# Designing a minibinder against a MarR family regulator

The target is a MarR family transcriptional regulator from Actinomycetota.

Target sequence: MSRPEPVTDDPLTPEELERWTAWKHASDVVLERVRREVRTATGLSNADFGVLSIVADADGAVRQGRLCEETGWTQSRASNHLSRMERRELVEREVVPGGVLIHLTDEGRTLLGRARPVHAAAVRRHLLDRLDDDAHVAIARLADALG

Starting binder: SEEEKNKAAREKAREVLPKAKEFLEKMEEFAKTHDVSFKFKDVLEEFTDAYKELTKAVENPETPTELILVAINQLLSLREELEKPHSQDLKANQ

This is the structural model for those sequences.
Amino acid sequence: MSRPEPVTDDPLTPEELERWTAWKHASDVVLERVRREVRTATGLSNADFGVLSIVADADGAVRQGRLCEETGWTQSRASNHLSRMERRELVEREVVPGGVLIHLTDEGRTLLGRARPVHAAAVRRHLLDRLDDDAHVAIARLADALG
Amino acid sequence: SEEEKNKAAREKAREVLPKAKEFLEKMEEFAKTHDVSFKFKDVLEEFTDAYKELTKAVENPETPTELILVAINQLLSLREELEKPHSQDLKANQ
């Protein structure tokens, strides 16, 4: 039995493509539906909700560098988005020794408080309530395998 | 002066806005004719929001220079993200 050759970039087989497509489609649909429900109920974009969640989970304040790590954004994109959120009074930035600290405002905390129940209901409606126990276990095992 | 900086920023915005609108229309058409990813749709929505915000910023004569420049820079940054190959996932063609 010969060893495998170096990883090939051959096209996916029809079966591989079907499996990949099913996974991508399901993931994209769930994420899109959840994003839409949160936006419709609160006006928050997915980026807004993500920033508010990150800051709240950091006890109401986080360094901008940490926010970039969590989001995968460049410093420039983060800075611009945070400026737009600051204009809407959802966050405040404070220049501190060593960088910039992002604070959750009272208005940001209030809006996130309204958004999180909507998000939870959407996640249940579009994903969790549609799965049986075997599917839940499979997803958890996949998440563990991917690290 | 601050007045000169504000005027220059508004002139830049008026140059950028038509190009951003054309780009938005192209990306919306691309999204209708291709099976684009969630990431593409998400970033495109952010671009749309930034476009609307810059439009409002220019229409308000009291908008500070810094806020106009932030809105311009966000539009340019989001355009670059949408133009990256991985952002234009062409799953429908593969």

All structures and binding effects described here are computed, not measured.

## Round 1: L67E

Leu67, in the binder's third helix, rests against target Arg87. How does L67E rate as a change to binding?

Beneficial, the prediction says, so this becomes the working design. Glu67 keeps the packing and adds a salt bridge to Arg87, a charge pairing that probably explains the gain.

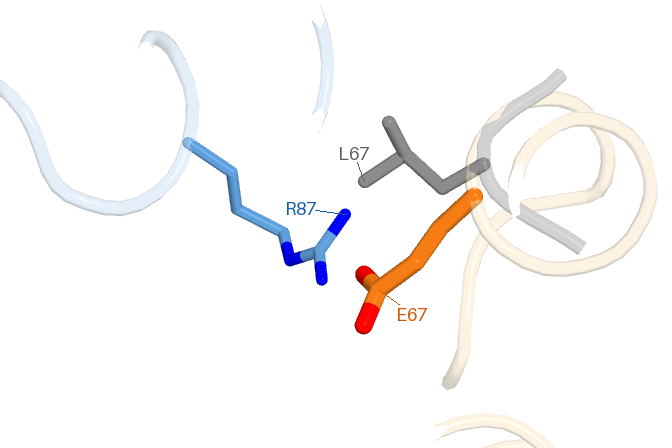
L67E beside target Arg87, with the old side chain gray, the new one orange and target residues blue. In every panel, a dashed line is a polar contact in that particular model; the text follows the consensus of the predictions, so the two can differ.

## Round 2: V70L

Binder Val70, also in helix 3, packs against target Asn80 and Ser83. Does V70L strengthen or weaken the complex?

It is predicted to weaken it greatly, and valine stays. Leu70 meets target Arg87 instead. Binder Glu81 gains contact with target Arg77, but binder Gln74 loses its packing on Asn80. A larger side chain may disturb the fit of this helix.

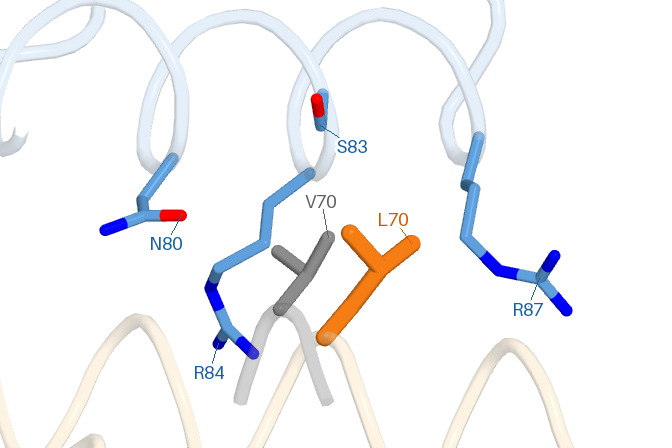
V70L with target Asn80, Ser83, Arg84 and Arg87.

## Round 3: L78R

Leu78 in binder helix 3 only grazes target Arg77. Is L78R worth pursuing?

No, predicted binding is far worse. The variant cannot be placed reliably on the target, so the cause is uncertain. Leucine's hydrophobic side chain may support the binder's own packing.

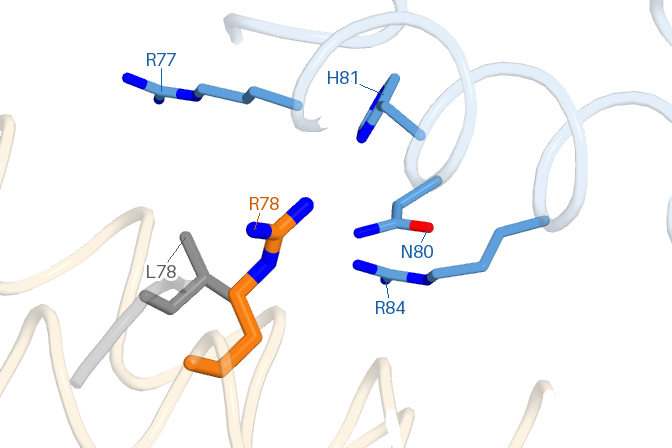
L78R with target Arg77, Asn80, His81 and Arg84.

## Round 4: E53Y

Glu53 in binder helix 2 forms a salt bridge with target Arg84. How does E53Y alter the interaction?

The modelled interaction is sharply diminished, so glutamate stays. Tyr53 merely brushes target Arg84 and Arg87, which probably cannot make up for the lost negative charge.

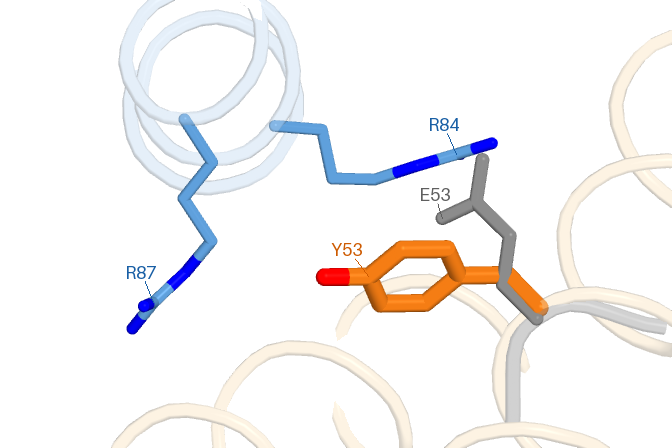
E53Y with target Arg84 and Arg87.

## Round 5: L78N

Binder Leu78 still makes its faint contact with target Arg77. Does L78N outperform the working design?

No, it is predicted to fall far short and is dropped. Asn78 has no lasting target contact, though binder Glu45 gains packing on target Arg39. These contacts do not explain the loss. With two polar replacements faring badly, a structural role for leucine seems plausible.

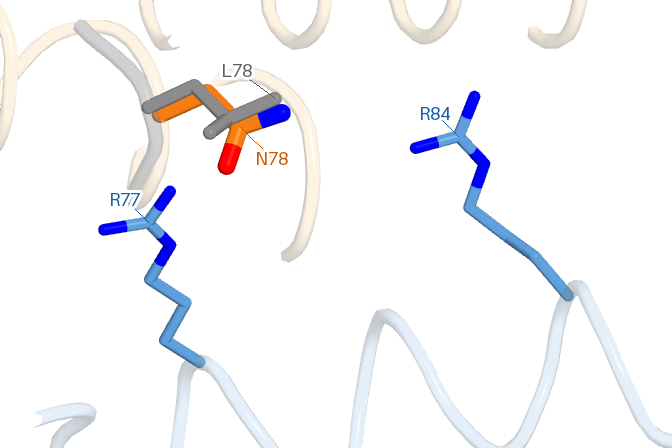
L78N with target Arg77 and Arg84.

## Round 6: A71M

Ala71 in binder helix 3 makes no consistent contact with the target. What does A71M mean for binding?

A predicted improvement, and it joins the working design. Met71 packs against target Arg87, and the pose shifts. Binder Phe38 now meets target Asn46, while binder Glu45 packs on target Ser45 and hydrogen-bonds to the Asn46 backbone. In exchange, binder Glu67 loses its salt bridge and Val70 its packing on target Asn80 and Ser83. The benefit may come from this reseating as well as from methionine's longer reach.

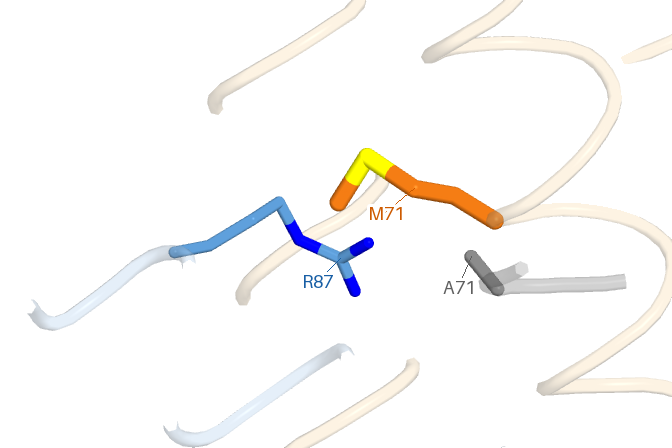
A71M beside target Arg87.

## Round 7: V70F

Binder Val70 now lies in only light contact with target Ser83 and Arg87. Is the complex stronger or weaker with V70F?

Much weaker in the model, so valine remains. Phe70 packs on Ser83, and binder Glu46 gains a salt bridge to target Arg77. However, hydrogen bonds from Glu46 to target Ser45 and from binder Gln74 to Ser83 disappear. As with leucine, extra bulk seems to disrupt neighboring contacts.

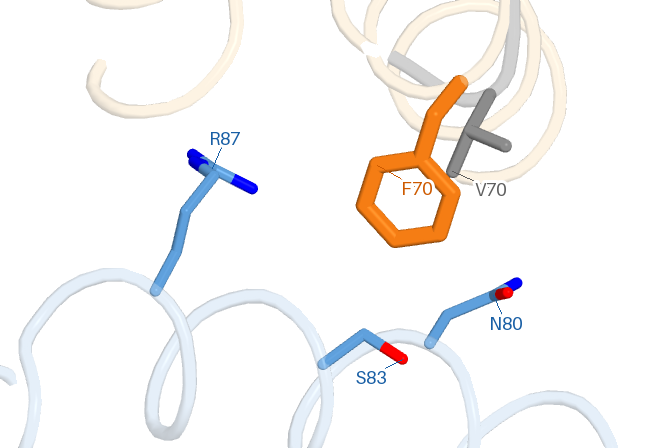
V70F with target Asn80, Ser83 and Arg87.

## Round 8: E45R

Glu45 in binder helix 2 forms salt bridges with target Arg35 and Arg39, packs against Arg35 and Ser45, and hydrogen-bonds to the Asn46 backbone. Is E45R worth taking further?

No, it is expected to bind far worse, and no dependable pose emerges. Reversing the charge probably turns attraction to both arginines into repulsion.

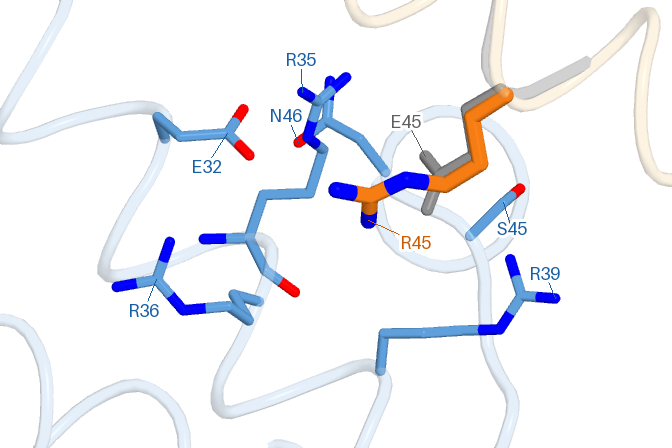
E45R, laid onto the earlier design's pose, with target Arg35, Arg39, Ser45 and Asn46.

## Round 9: D42Y

Asp42 in binder helix 2 has a salt bridge to target Arg35, and both packs against and hydrogen-bonds to target Asn46. What does D42Y do to the interaction?

It greatly diminishes the predicted interaction and is set aside. Tyr42 retains only the packing on Asn46. Binder Glu45 also loses its bond to the Asn46 backbone, and binder Glu46 its contact with target Ala47. A bulky neutral ring seems ill suited to this polar network.

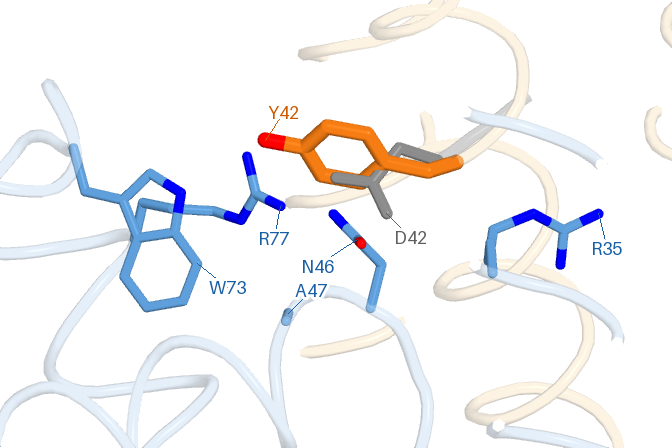
D42Y with target Arg35, Asn46 and Ala47.

## Round 10: E53P

Binder Glu53 now pairs with both target Arg84 and Arg87. Does E53P beat the working design?

No, its predicted binding is far poorer, so glutamate is retained. Pro53 holds no target contact and the pose shifts. Binder Glu45 loses its contacts with target Ser45 and Asn46, and binder Glu46 its salt bridge to Arg84. Like tyrosine, proline removes the charge, and it may also distort the helix.

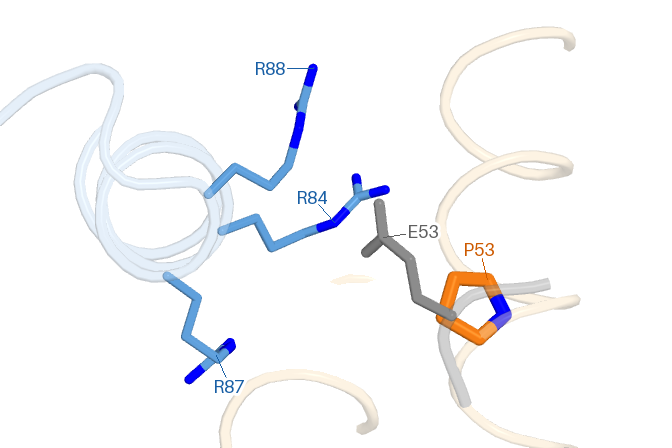
E53P with target Arg84, Arg87 and Arg88.

## Round 11: E46D+S77F

Glu46 in binder helix 2 hydrogen-bonds to target Ser45 and His81, packs on Ala47 and forms a salt bridge with Arg84. Ser77 in binder helix 3 just skims target Asn80. How does E46D+S77F rate for binding?

Beneficial, as modelled, and both mutations enter the working design. Asp46 keeps the His81 bond and pairs with target Arg77 instead. Phe77 lies across target Ser76, Arg77 and Asn80, and binder Ala50 gains packing on Arg84. The new charge pairing and the broad ring could both help, but neither mutation is tested alone.

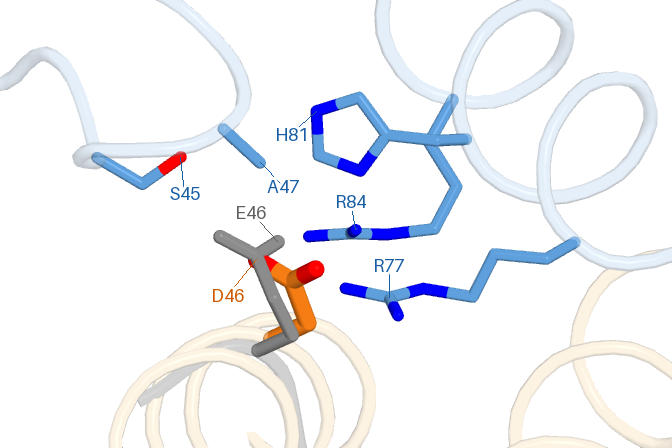
E46D with target Ser45, Ala47, Arg77, His81 and Arg84.

## Round 12: F38Y+A50W

In binder helix 2, Phe38 packs against target Leu31, Arg35 and Asn46, and Ala50 against target Arg84. Does F38Y+A50W strengthen or weaken the complex?

The prediction is a severe weakening, with no trustworthy pose, and neither mutation is kept. Tryptophan might crowd Arg84, or tyrosine's hydroxyl might fit poorly. This round cannot separate the two.

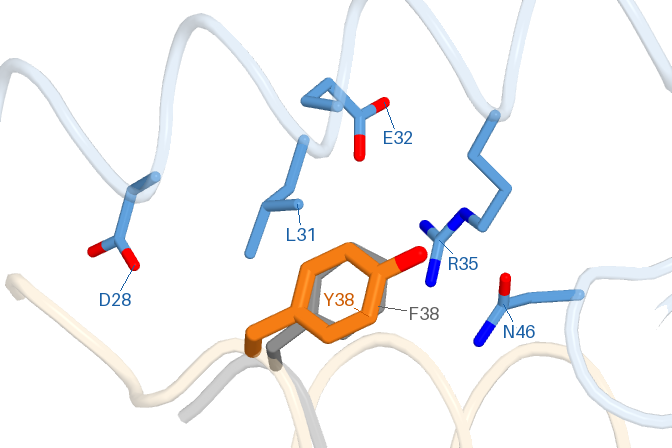
F38Y with target Asp28, Leu31, Glu32, Arg35 and Asn46.

## Round 13: A92M

Ala92, in the binder's C-terminal tail, has no stable target contact. Is A92M worth pursuing?

Not for binding, which is predicted to stay about the same, so alanine remains. Met92 brushes target Trp73, probably too lightly to matter.

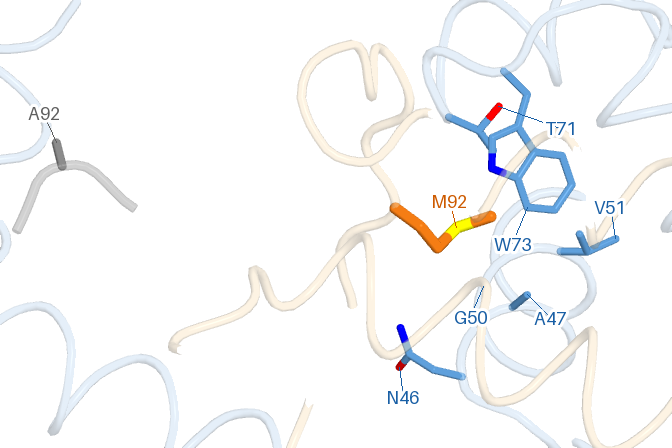
A92M, with the old binder laid onto the new pose, near target Asn46, Ala47, Thr71 and Trp73.

## Round 14: Q94M

Gln94, the binder's last residue, makes no sustained contact with the target. How does Q94M affect the interaction?

It leaves the modelled interaction essentially unaltered and is not adopted. Met94 finds no steady partner either, which is the likely reason.

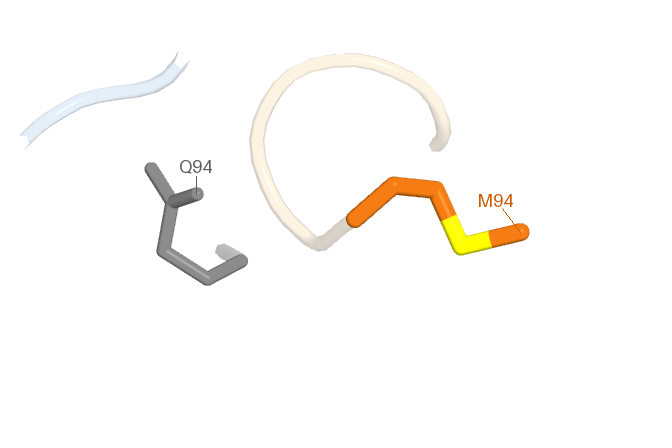
Q94M, with the old binder laid onto the new pose and no target residue close enough to draw.

## Round 15: D35S

Asp35, in a binder loop, forms a salt bridge with target Lys24 but sits near the like-charged target Asp28. Does D35S outperform the working design?

No, predicted performance is on par, and aspartate stays. Ser35 makes only faint contact with Lys24. Removing an attraction and a repulsion together may roughly cancel out.

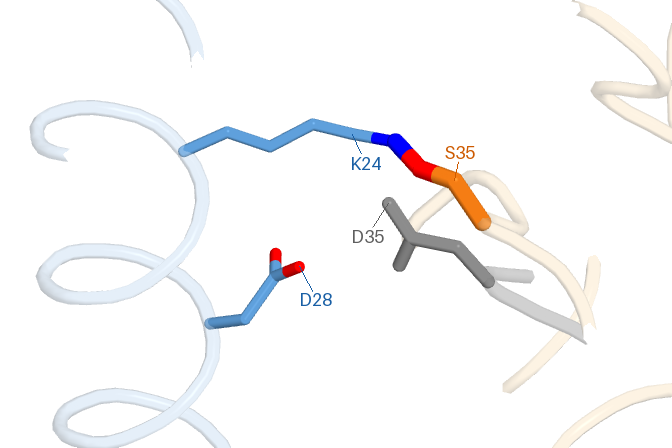
D35S with target Lys24 and Asp28.

## Round 16: F38D

Binder Phe38 still rests on target Leu31, Arg35 and Asn46. How does F38D rate as a change to binding?

Harmful, according to the prediction, so it is dropped. Asp38 gives up that packing and brings a negative charge close to target Asp28, while binder Asp42 loses its packing on Asn46. Both lost contact and repulsion probably contribute.

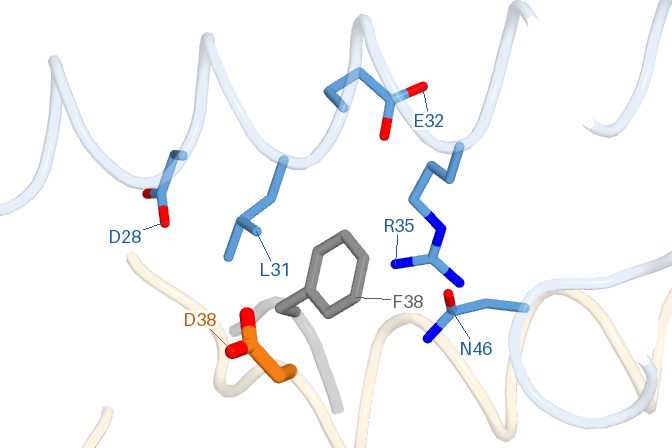
F38D with target Asp28, Leu31, Arg35 and Asn46.

## Round 17: F38H

The starting point is again binder Phe38 against target Leu31, Arg35 and Asn46. Does F38H make the complex stronger or weaker?

Neither to any clear degree in the model, and phenylalanine stays. His38 packs on target Leu31 and Asp28 and hydrogen-bonds to Asp28. Keeping a ring on Leu31 and adding that bond may offset the contacts it loses.

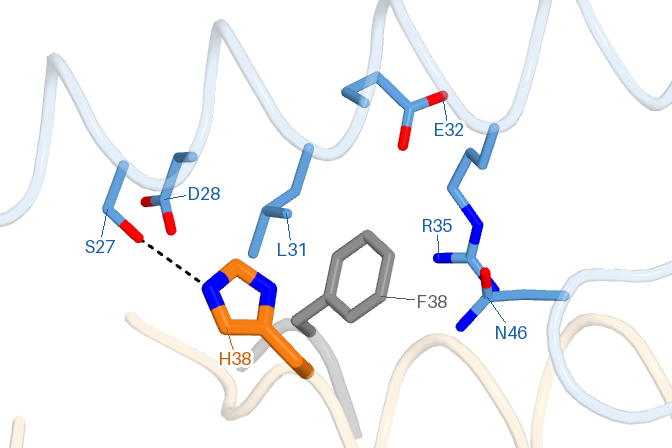
F38H with target Asp28, Leu31, Arg35 and Asn46.

## Round 18: K91Y

Lys91 in the binder's tail has no persistent target contact. Is K91Y worth taking further?

Not for binding, which is expected to be about unchanged, so lysine remains. Tyr91 also fails to settle against the target, suggesting that this position contributes little.

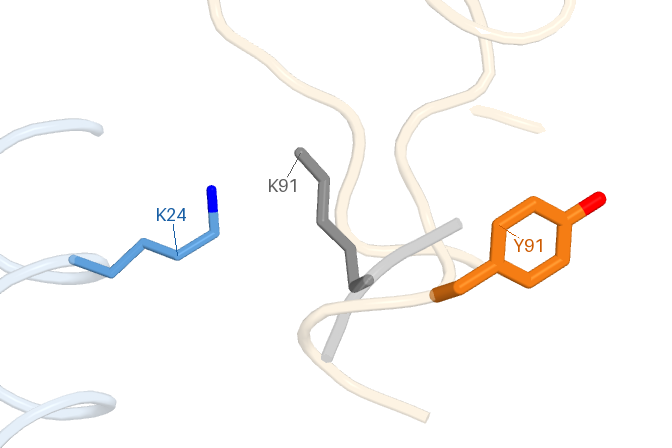
K91Y near target Lys24.

## Which design comes out best?

The working design from round 11 does, carrying E46D+L67E+A71M+S77F. It is predicted to bind far better than the starting binder, and its interface is modelled with confidence.

Final binder: SEEEKNKAAREKAREVLPKAKEFLEKMEEFAKTHDVSFKFKDVLEDFTDAYKELTKAVENPETPTEEILVMINQLLFLREELEKPHSQDLKANQ

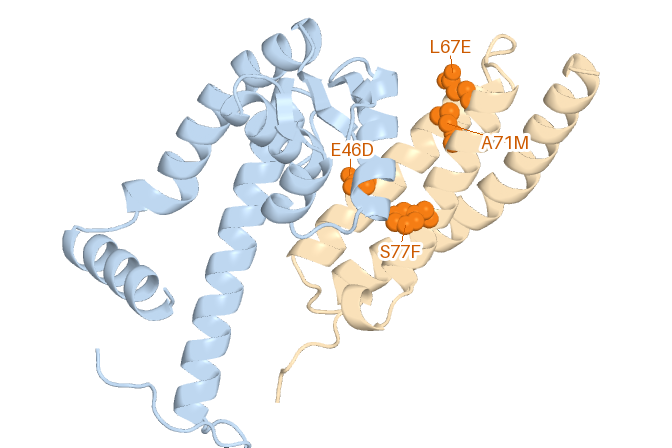
The final complex, with the target pale blue, the binder pale orange and side chains that differ from the start as orange spheres.

## What does this target want from a binder?

The predictions favor an acidic helix facing the target's arginines. On binder helix 2, Asp42, Glu45 and Asp49 engage target Arg35 and Arg39, Asp46 pairs with Arg77, and Glu53 with Arg84 and Arg87. Every tested removal of the acid at 42, 45 or 53 carries a large predicted cost.

Helix 3 adds packing and hydrogen bonds. Binder Met71 lies against target Arg87, and Phe77 covers target Ser76, Arg77 and Asn80, though its benefit is seen only together with Asp46. Binder Gln74, never mutated, hydrogen-bonds to target Asn80, Ser83 and Arg87. Glu67 helps in the initial pose, but its salt bridge is absent from the final one.

At binder position 38, the predictions favor phenylalanine or histidine against target Leu31 over an acid near Asp28. They also argue against enlarging Val70, replacing Leu78 with a polar residue, or combining Tyr38 with Trp50. The mutations tried at binder positions 35, 91, 92 and 94 make little predicted difference.